The surface that the binder covered on this target had three parts: a stretch of β-strands, a short loop carrying two leucines, and a helix rich in charged residues near the C-terminus. The target was the 30S ribosomal protein S24e from Candidatus Pacearchaeota, or possibly a single domain of it, and the binder was a helical miniprotein of 89 residues. Every complex here was modelled and every binding outcome predicted, with nothing measured.

Target sequence: MNIEREFRNNLLKRKEIELEVESESNSGYEGIRKIIVEKFGSDGSLVVVKKLAGNFGSNKFHASVFIYDSQEAIGKTEIKKKEKKK

Starting binder sequence: MDEDEFEIERYIERGERLVEELRRGDESAVERLARLIIMMAEILLSKMPDPELREALREMVKEVREKRSEILLVQAFRSLKSLHKEFFQ

Co-folded model of the target and the binder:
Amino acid sequence: MNIEREFRNNLLKRKEIELEVESESNSGYEGIRKIIVEKFGSDGSLVVVKKLAGNFGSNKFHASVFIYDSQEAIGKTEIKKKEKKK
Amino acid sequence: MDEDEFEIERYIERGERLVEELRRGDESAVERLARLIIMMAEILLSKMPDPELREALREMVKEVREKRSEILLVQAFRSLKSLHKEFFQ
């Protein structure tokens, strides 16, 4: 696993991380979340995996991940995907 | 497209060039990027209903007015781009 970028966004109260993982690392959104929890000591409920992409013919995957400071911070940006029934 | 969205997109383009100029050591870009960040933040403040995000924007403007470090300005610009993308794109 390799951390390609790490950026602290103080307006949105989150850390924005770009990383690369090998496919043997049990990829998938939940696998990436577990890696982040182990690496950063973060609360898994505050970790949001935004993107997980692989290259054709490669055993490497690229992931974009946000680690929020709080559930309130998540609610300001991510809740619009979790809308009530209409 | 409203005029505020058009202005922000123009500021983003200009700000990216100023960040590159700063990286190359052009000290004259410091003041220009600081002014651009303040203009972007004021537009976003006029459109932002969330009181905590409004306060965070005000704090960033105050910090940019008081401090002109390259690291601060680049971080502020990137944070403004993210906020605009999250709420107004």
């Amino acid at each position: 696993m390799n951390i390609e970028r790490e950026f602290r966004n103080n307006l949105l109260k989150r850390k924005e991380i770009e990383l690369e993982v090998e496919s043997e690392s049990n990829s998938g959104y939940e696998g990436i979340r577990k890696i982040i929890v182990e690496k950063f000591g973060s609360d898994g409920s505050l970790v949001v995996v935004k993107k997980l992409a692989g290259n054709f013919g490669s055993n490497k995957f690229h992931a974009s991940v946000f680690i929020y400071d709080s559930q309130e911070a998540i609610g300001k940006t991510e809740i619009k995907k979790k809308e009530k029934k209409k | 497209m409203d005029e505020d969205e058009f202005e922000i997109e123009r500021y983003i383009e200009r700000g990216e060039r100023l960040v590159e100029e700063l990286r190359r050591g052009d000290e004259s870009a410091v003041e220009r990027l600081a002014r651009l960040i303040i203009m972007m933040a004021e537009i976003l403040l006029s459109k932002m209903p969330d009181p905590e995000l409004r306060e965070a924007l005000r704090e960033m403007v105050k910090e940019v007015r008081e401090k002109r470090s390259e690291i601060l300005l680049v971080q502020a610009f990137r944070s403004l781009k993210s906020l605009h993308k999250e709420f107004f794109q």

On the target, R5, F7, R14 and E16 lay in the strands, L11 and L12 in the loop, and K76 and T77 in the helix. At the start, the binder's third and fourth helices met target L11 through L57, M60, S79 and L83. Binder D50, E52, L53 and F87 gathered around target K76, binder Q75 and R78 rested on target F7, and binder E86 paired with target R14. Each mutant was compared with the parent sequence, meaning the best design up to that point, and mutations always refer to binder positions.

The R14W mutant seemingly had about the same predicted affinity as the parent sequence. The binder's own R14 sat in its first helix, and neither arginine nor tryptophan made lasting contact with the target from there. A salt bridge appeared elsewhere, between binder E86 and target K81, without any evident benefit. The mutation was not kept.

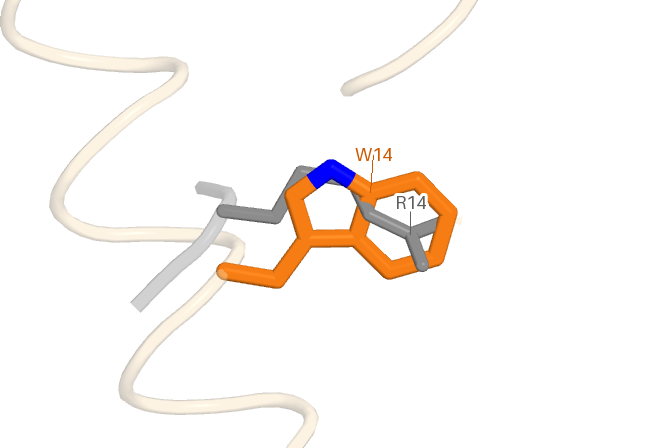
Binder mutation R14W, with the old side chain in gray and the new one in orange; target residues, blue in these close-ups, are too distant to appear. Dashes in these pictures mark polar contacts in a single prediction; the description keeps to bonds found in a majority of the models.

Consider F87Y, which hurt predicted binding. F87, at the end of the fourth helix, had rested against target K76 and T77. The tyrosine mutant could not be placed on the target with confidence, so there were no new contacts to interpret. Tyrosine adds only a hydroxyl, but that group needs room and a hydrogen-bonding partner, and the site may have accommodated it poorly.

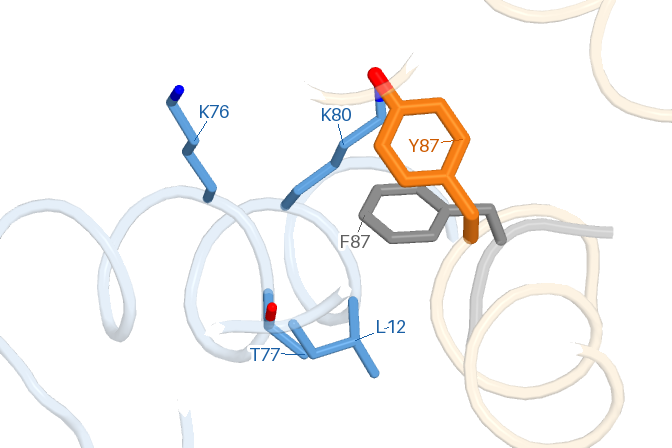
F87Y with target L12, K76, T77 and K80.

When L53I/L83V was introduced, predicted binding improved. In the third helix, I53 lay against target K76 just as the leucine had. In the fourth, V83 touched both L11 and L12 of the target, where L83 had reached only L11. Binder R78 also gained a salt bridge to target E16 and binder S82 a hydrogen bond to target N9, while binder E52 stopped packing against K76.

Isoleucine and valine both branch at the β-carbon, which puts their bulk near the backbone, and this may have let the helices settle more closely around the target's loop. This comparison alone could not divide the credit. The double mutant became the parent sequence.

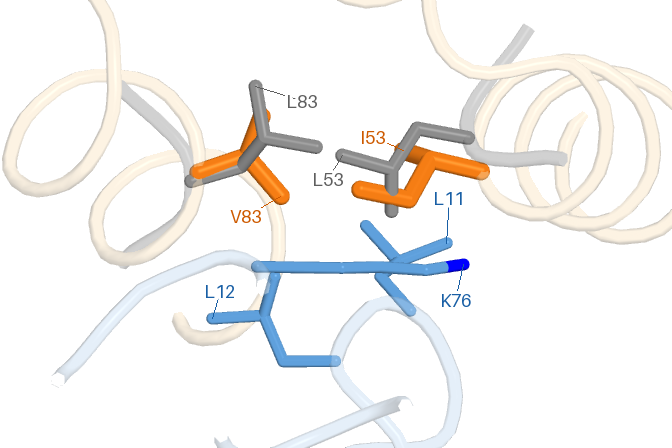
L53I/L83V with target L11, L12 and K76.

With I53M, predicted binding deteriorated sharply relative to the new parent sequence. The methionine left target K76 for L11 and L12, and binder A56 lost its own contact with L11. Methionine against leucine is ordinarily good chemistry, but here the long, flexible chain may have intruded on a neighbour's space while abandoning the lysine. Isoleucine stayed.

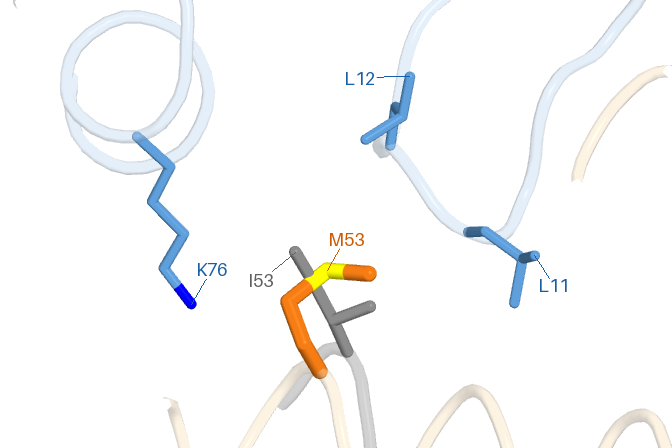
I53M with target L11, L12 and K76.

After Q75E, the modelled interface was plausibly as stable as before. Glutamine and glutamate are nearly the same shape, and both lay against target F7 from the fourth helix, which suggested that this contact cared little about charge. An unfavourable approach between binder E86 and target E78 also disappeared, to no clear effect. The parent sequence was unchanged.

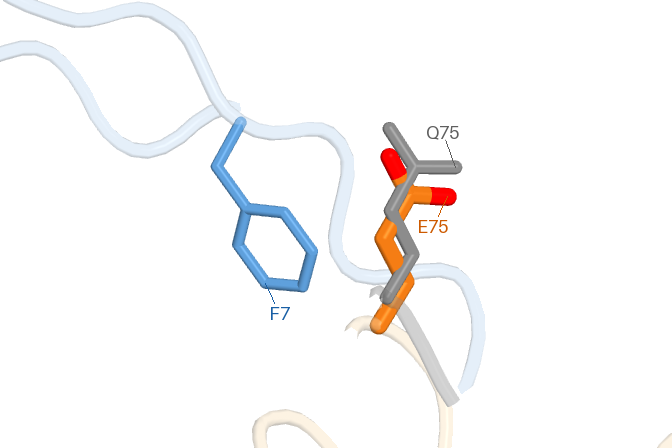
Q75E with target F7.

F87Y, now made on the parent sequence containing I53 and V83, appeared to have a far lower predicted affinity. This time the model could be read. The tyrosine hydrogen-bonded to the backbone of target K76, and its own backbone to target K84, but the phenylalanine's packing on K76 and T77 was gone. Target E16 also exchanged its salt bridge with binder R78 for a hydrogen bond with binder S82. The new polar contacts apparently did not repay the lost packing, and tyrosine had now fared poorly in two backgrounds.

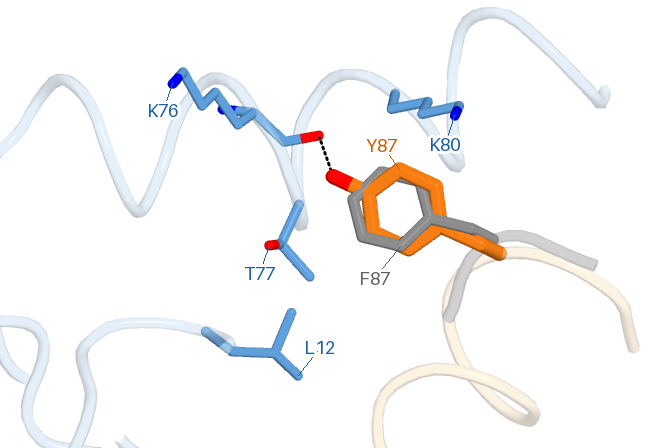
F87Y in the L53I/L83V background, with target L12, K76, T77 and K80.

Now take A56W, which badly hurt predicted binding. A56 presented its methyl group to target L11 from the third helix, and with tryptophan there the model found no reliable binding arrangement. An alanine that already touches its partner often has little space around it, so the likeliest explanation was that the indole ring did not fit.

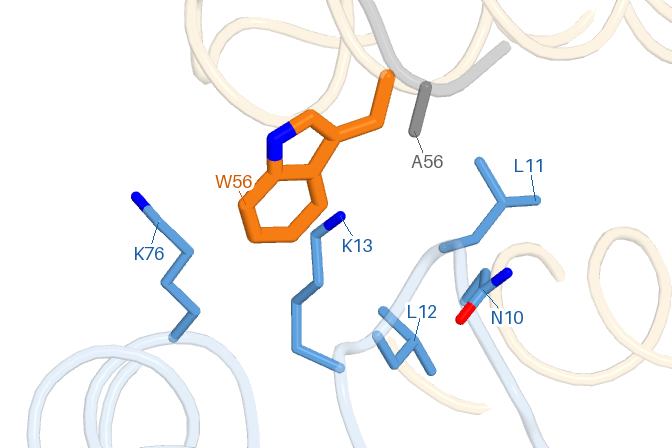
A56W with target N10, L11, L12, K13 and K76.

When D50Q was introduced, predicted binding was greatly weakened. D50, in the loop before the third helix, had both packed against target K76 and formed a salt bridge with it. The neutral glutamine only grazed target K76 and K80. Binder F87 lost hold of K76 too, and the R78–E16 and S82–N9 links between binder and target gave way to a hydrogen bond from S82 to E16. The short, charged aspartate may have held the lysine in place for the surrounding side chains.

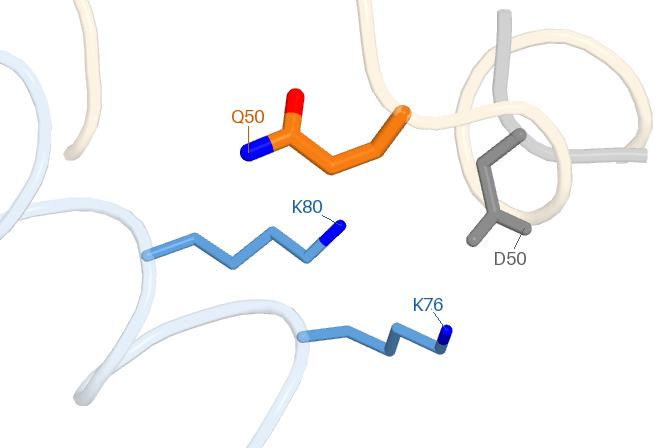
D50Q with target K76 and K80.

For I53V/E86S, predicted binding fell below that of the parent sequence. Valine, one carbon shorter than isoleucine, no longer reached target K76 and only brushed L11 and L12. In the fourth helix, S86 stayed against target T77 but replaced the salt bridge to target R14 with a hydrogen bond.

Elsewhere, binder L57 lost target L11, binder F87 picked up target L12, and the polar contacts of R78 and S82 shifted as they had with D50Q. Smaller side chains may have left the interface underfilled, but neither mutation could be blamed individually.

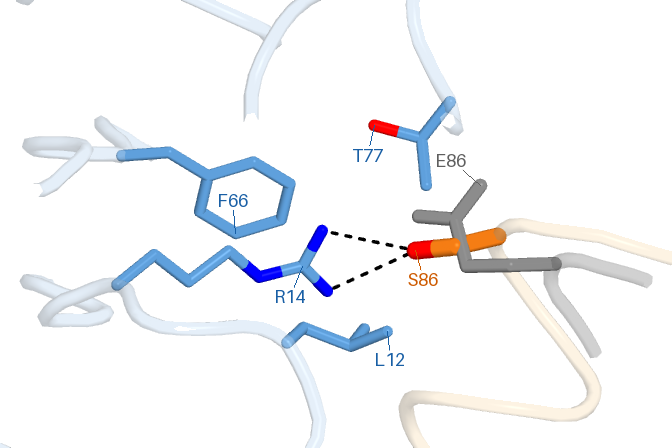
E86S from the I53V/E86S mutant, with target L12, R14, F66 and T77.

After I53R/E86D, the modelled interface was plausibly much less stable. No dependable complex emerged, so any explanation rested on chemistry alone. Arginine would bring a positive charge beside target K76, where isoleucine had packed, and aspartate would shorten the reach towards target R14. Either change, or both, might have been responsible.

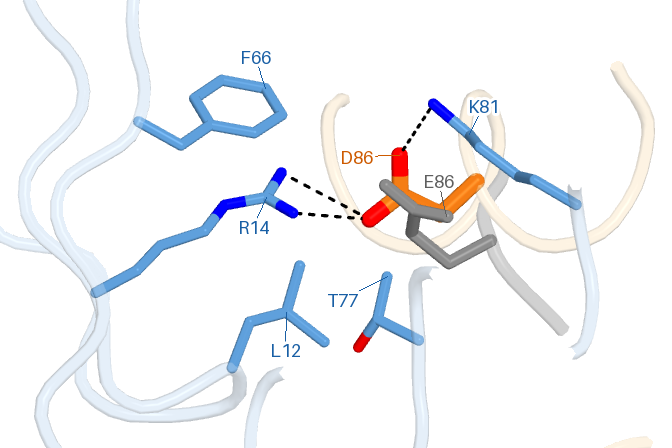
E86D from the I53R/E86D mutant, with target L12, R14, F66, T77 and K81.

The Q89Y mutant seemingly had a lower predicted affinity than the parent sequence. Position 89 was the binder's C-terminal residue, and it made no persistent contact with the target as either glutamine or tyrosine. The salt bridge from binder R78 to target E16 was lost some distance away, but the contacts offered no clear explanation for the decline.

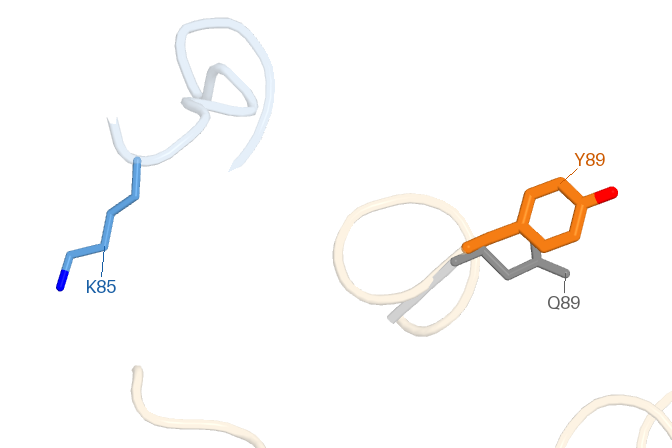
Q89Y with target K85.

Let us turn to E86V, which did not appreciably change predicted binding. The glutamate had formed a salt bridge with target R14, packed on T77 and made a backbone hydrogen bond to K80, but it also sat near the like charge of target E78. Valine kept only the T77 contact, and binder F87 lost its own contact with that threonine. Relief of the repulsion may have offset the losses. The salt bridge appeared dispensable, but with no gain the mutation was set aside.

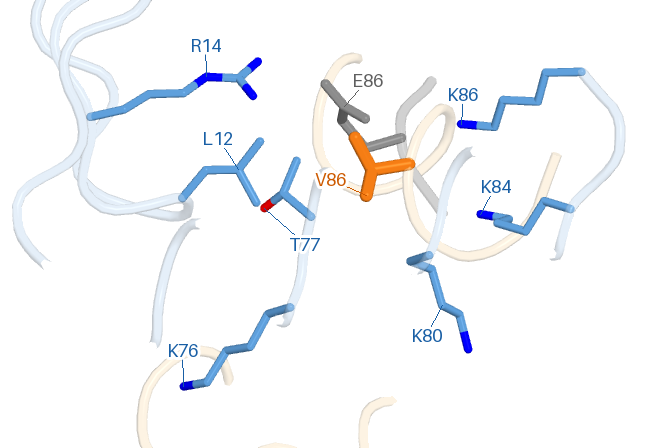
E86V with target L12, R14, K76, T77 and K80.

When E52D was introduced, predicted binding was left essentially unchanged. At the start of the third helix, either acid formed a salt bridge with target K76 while lying near the negative charge of target E72, so chain length seemed to matter little. The bridge from binder R78 to target E16 vanished here without a penalty, a reason not to blame other declines on its loss alone. Glutamate was retained.

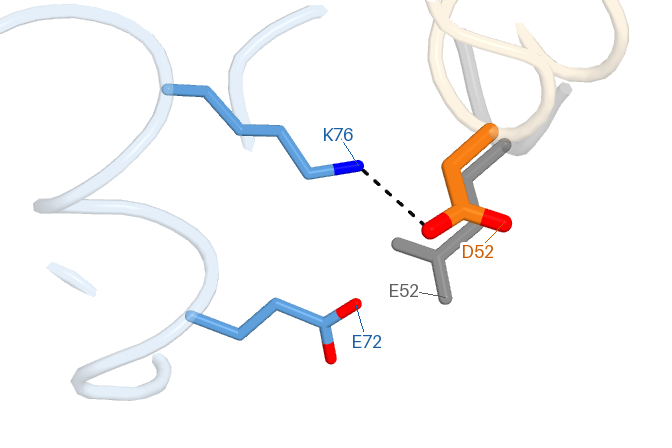
E52D with target E72 and K76.

With I53L, predicted binding declined against the parent sequence. Both isomers packed on target K76, while binder E52 regained its packing on that lysine and binder R78 lost its bridge to target E16. These contacts did little to explain the result, but the mutant was informative because it restored the original leucine while keeping V83. Isoleucine therefore contributed in its own right, presumably through a better-fitting shape.

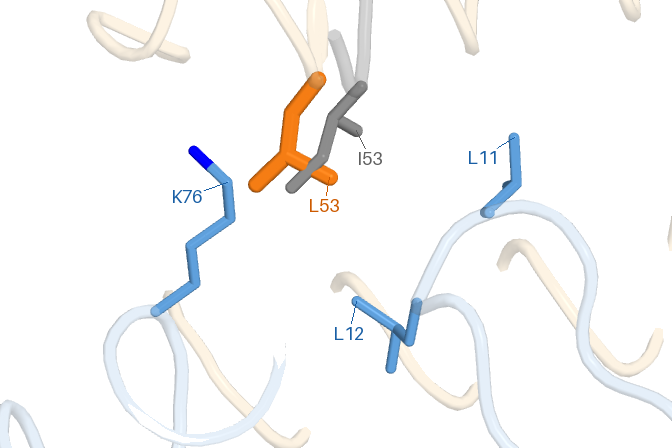
I53L with target L11, L12 and K76.

After E86L, the modelled interface was plausibly just as stable. Leucine gave up the glutamate's polar contacts, escaped the repulsion from target E78, and lay against target L12 and T77. Meanwhile binder F87 came away from target K76 and T77. As with valine, an aliphatic side chain seemed to bring about as much as it cost, and the parent sequence stood.

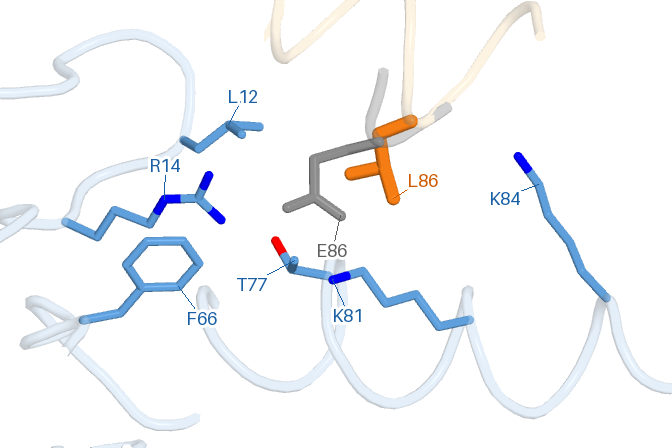
E86L with target L12, R14, F66 and T77.

The predicted affinity of the Q75K mutant seemed no different from that of the parent sequence. Lysine rested on target F7 as glutamine had. Neutral, negative and positive side chains had now performed alike here, suggesting that the methylene groups they share supplied the useful contact. Glutamine remained.

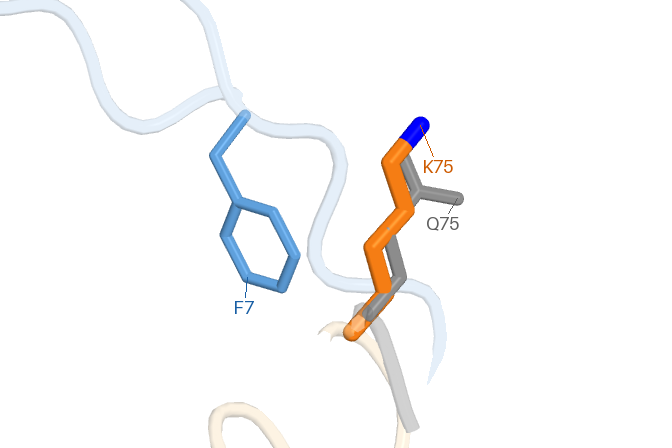
Q75K with target F7.

Consider K47L, which helped predicted binding. Position 47 lay in the second helix, where neither lysine nor leucine held a contact with the target, so the contacts did not explain the gain. Leucine might have steadied the binder just before the loop carrying D50, or removing a positive charge might have suited a lysine-rich target, but both ideas were conjecture. K47L joined the parent sequence.

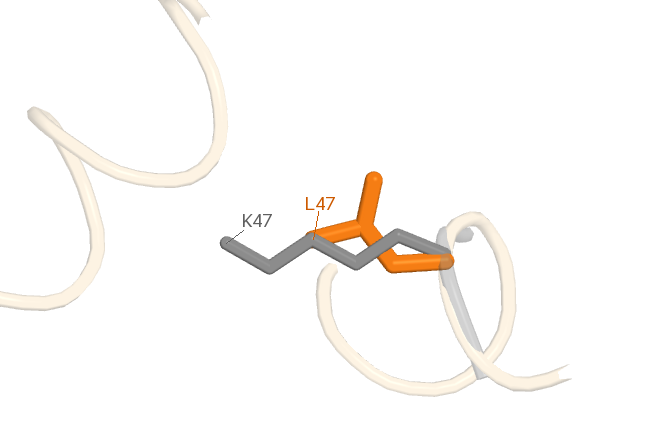
K47L, with no target residue near enough to be drawn.

When E86Y was introduced into this parent sequence, predicted binding was severely weakened. The tyrosine packed against target R14, F66 and T77, but the salt bridge to R14 was gone and binder I53 lost touch with target K76. Since valine and leucine had shed that salt bridge harmlessly, the bulky, rigid ring was the more likely cause, perhaps by pushing the binder out of position.

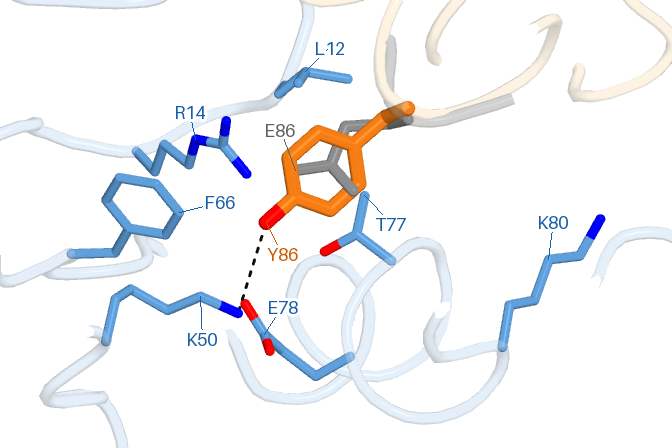
E86Y with target L12, R14, F66, T77 and neighbouring residues.

For R78W, predicted binding improved over the parent sequence. In the fourth helix, the arginine had packed on target F7 and bridged to target E16, but it also lay close to the positive charge of target R5. Tryptophan packed against both R5 and F7. An indole can lie favourably against an arginine as well as a phenyl ring, so it probably turned a repulsive neighbour into a partner.

Binder S82 switched its hydrogen bond from target N9 to E16, and binder S79 came to rest on N9. The gain came even though binder I53 and F87 lost contact with target K76 and binder K81 came near the like charge of target R5. The mutation was kept.

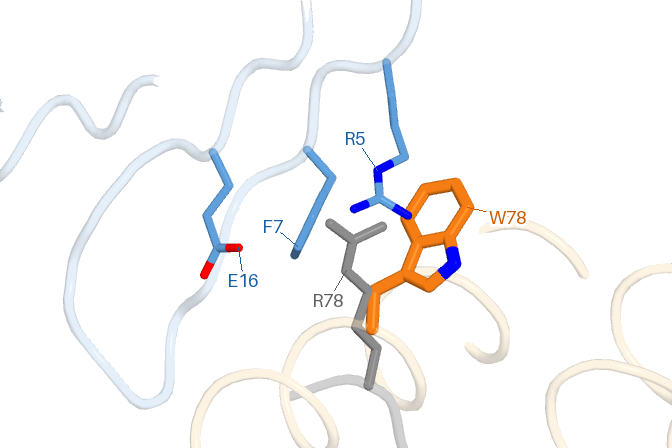
R78W with target R5, F7 and E16.

The best design overall thus carried K47L/L53I/R78W/L83V. Its predicted binding was far better than that of the starting design, and its interface was modelled with confidence.

Final binder sequence: MDEDEFEIERYIERGERLVEELRRGDESAVERLARLIIMMAEILLSLMPDPEIREALREMVKEVREKRSEILLVQAFWSLKSVHKEFFQ

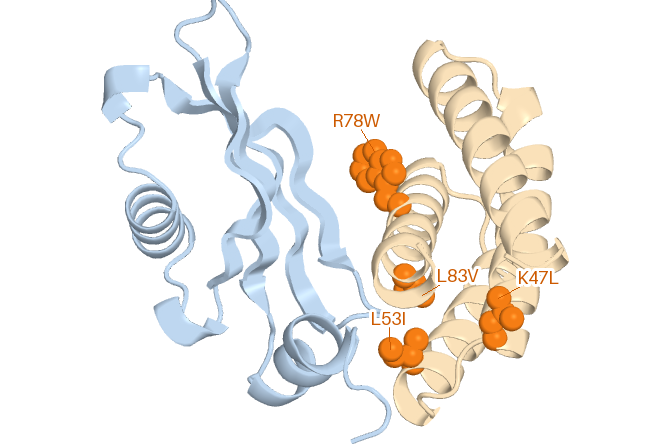
The whole final complex, with the target in pale blue, the binder in pale orange and the side chains that differ from the start as orange spheres.

Taken together, the predictions favoured a close-fitting, largely nonpolar surface around the target's L11 and L12, supplied by binder A56, L57, M60, S79, L80 and V83. On the helix side, they favoured acids facing target K76, with aspartate at binder position 50 and either acid at 52, and phenylalanine at 87 against target T77. On the strand side, they favoured tryptophan at binder position 78 over target R5 and F7, with S82 bonding to target E16. Isoleucine was preferred at 53 and leucine at 47, although neither held a steady target contact in the final model.

Binder position 75 tolerated either charge, and 86 accepted glutamate, valine or leucine. The predictions argued against glutamine at 50, methionine or leucine at 53, tryptophan at 56, and tyrosine at 86, 87 or 89. A large aromatic ring was favoured where the target offered an arginine and a phenylalanine to lie across, while beside the leucine loop the predictions favoured keeping side chains compact.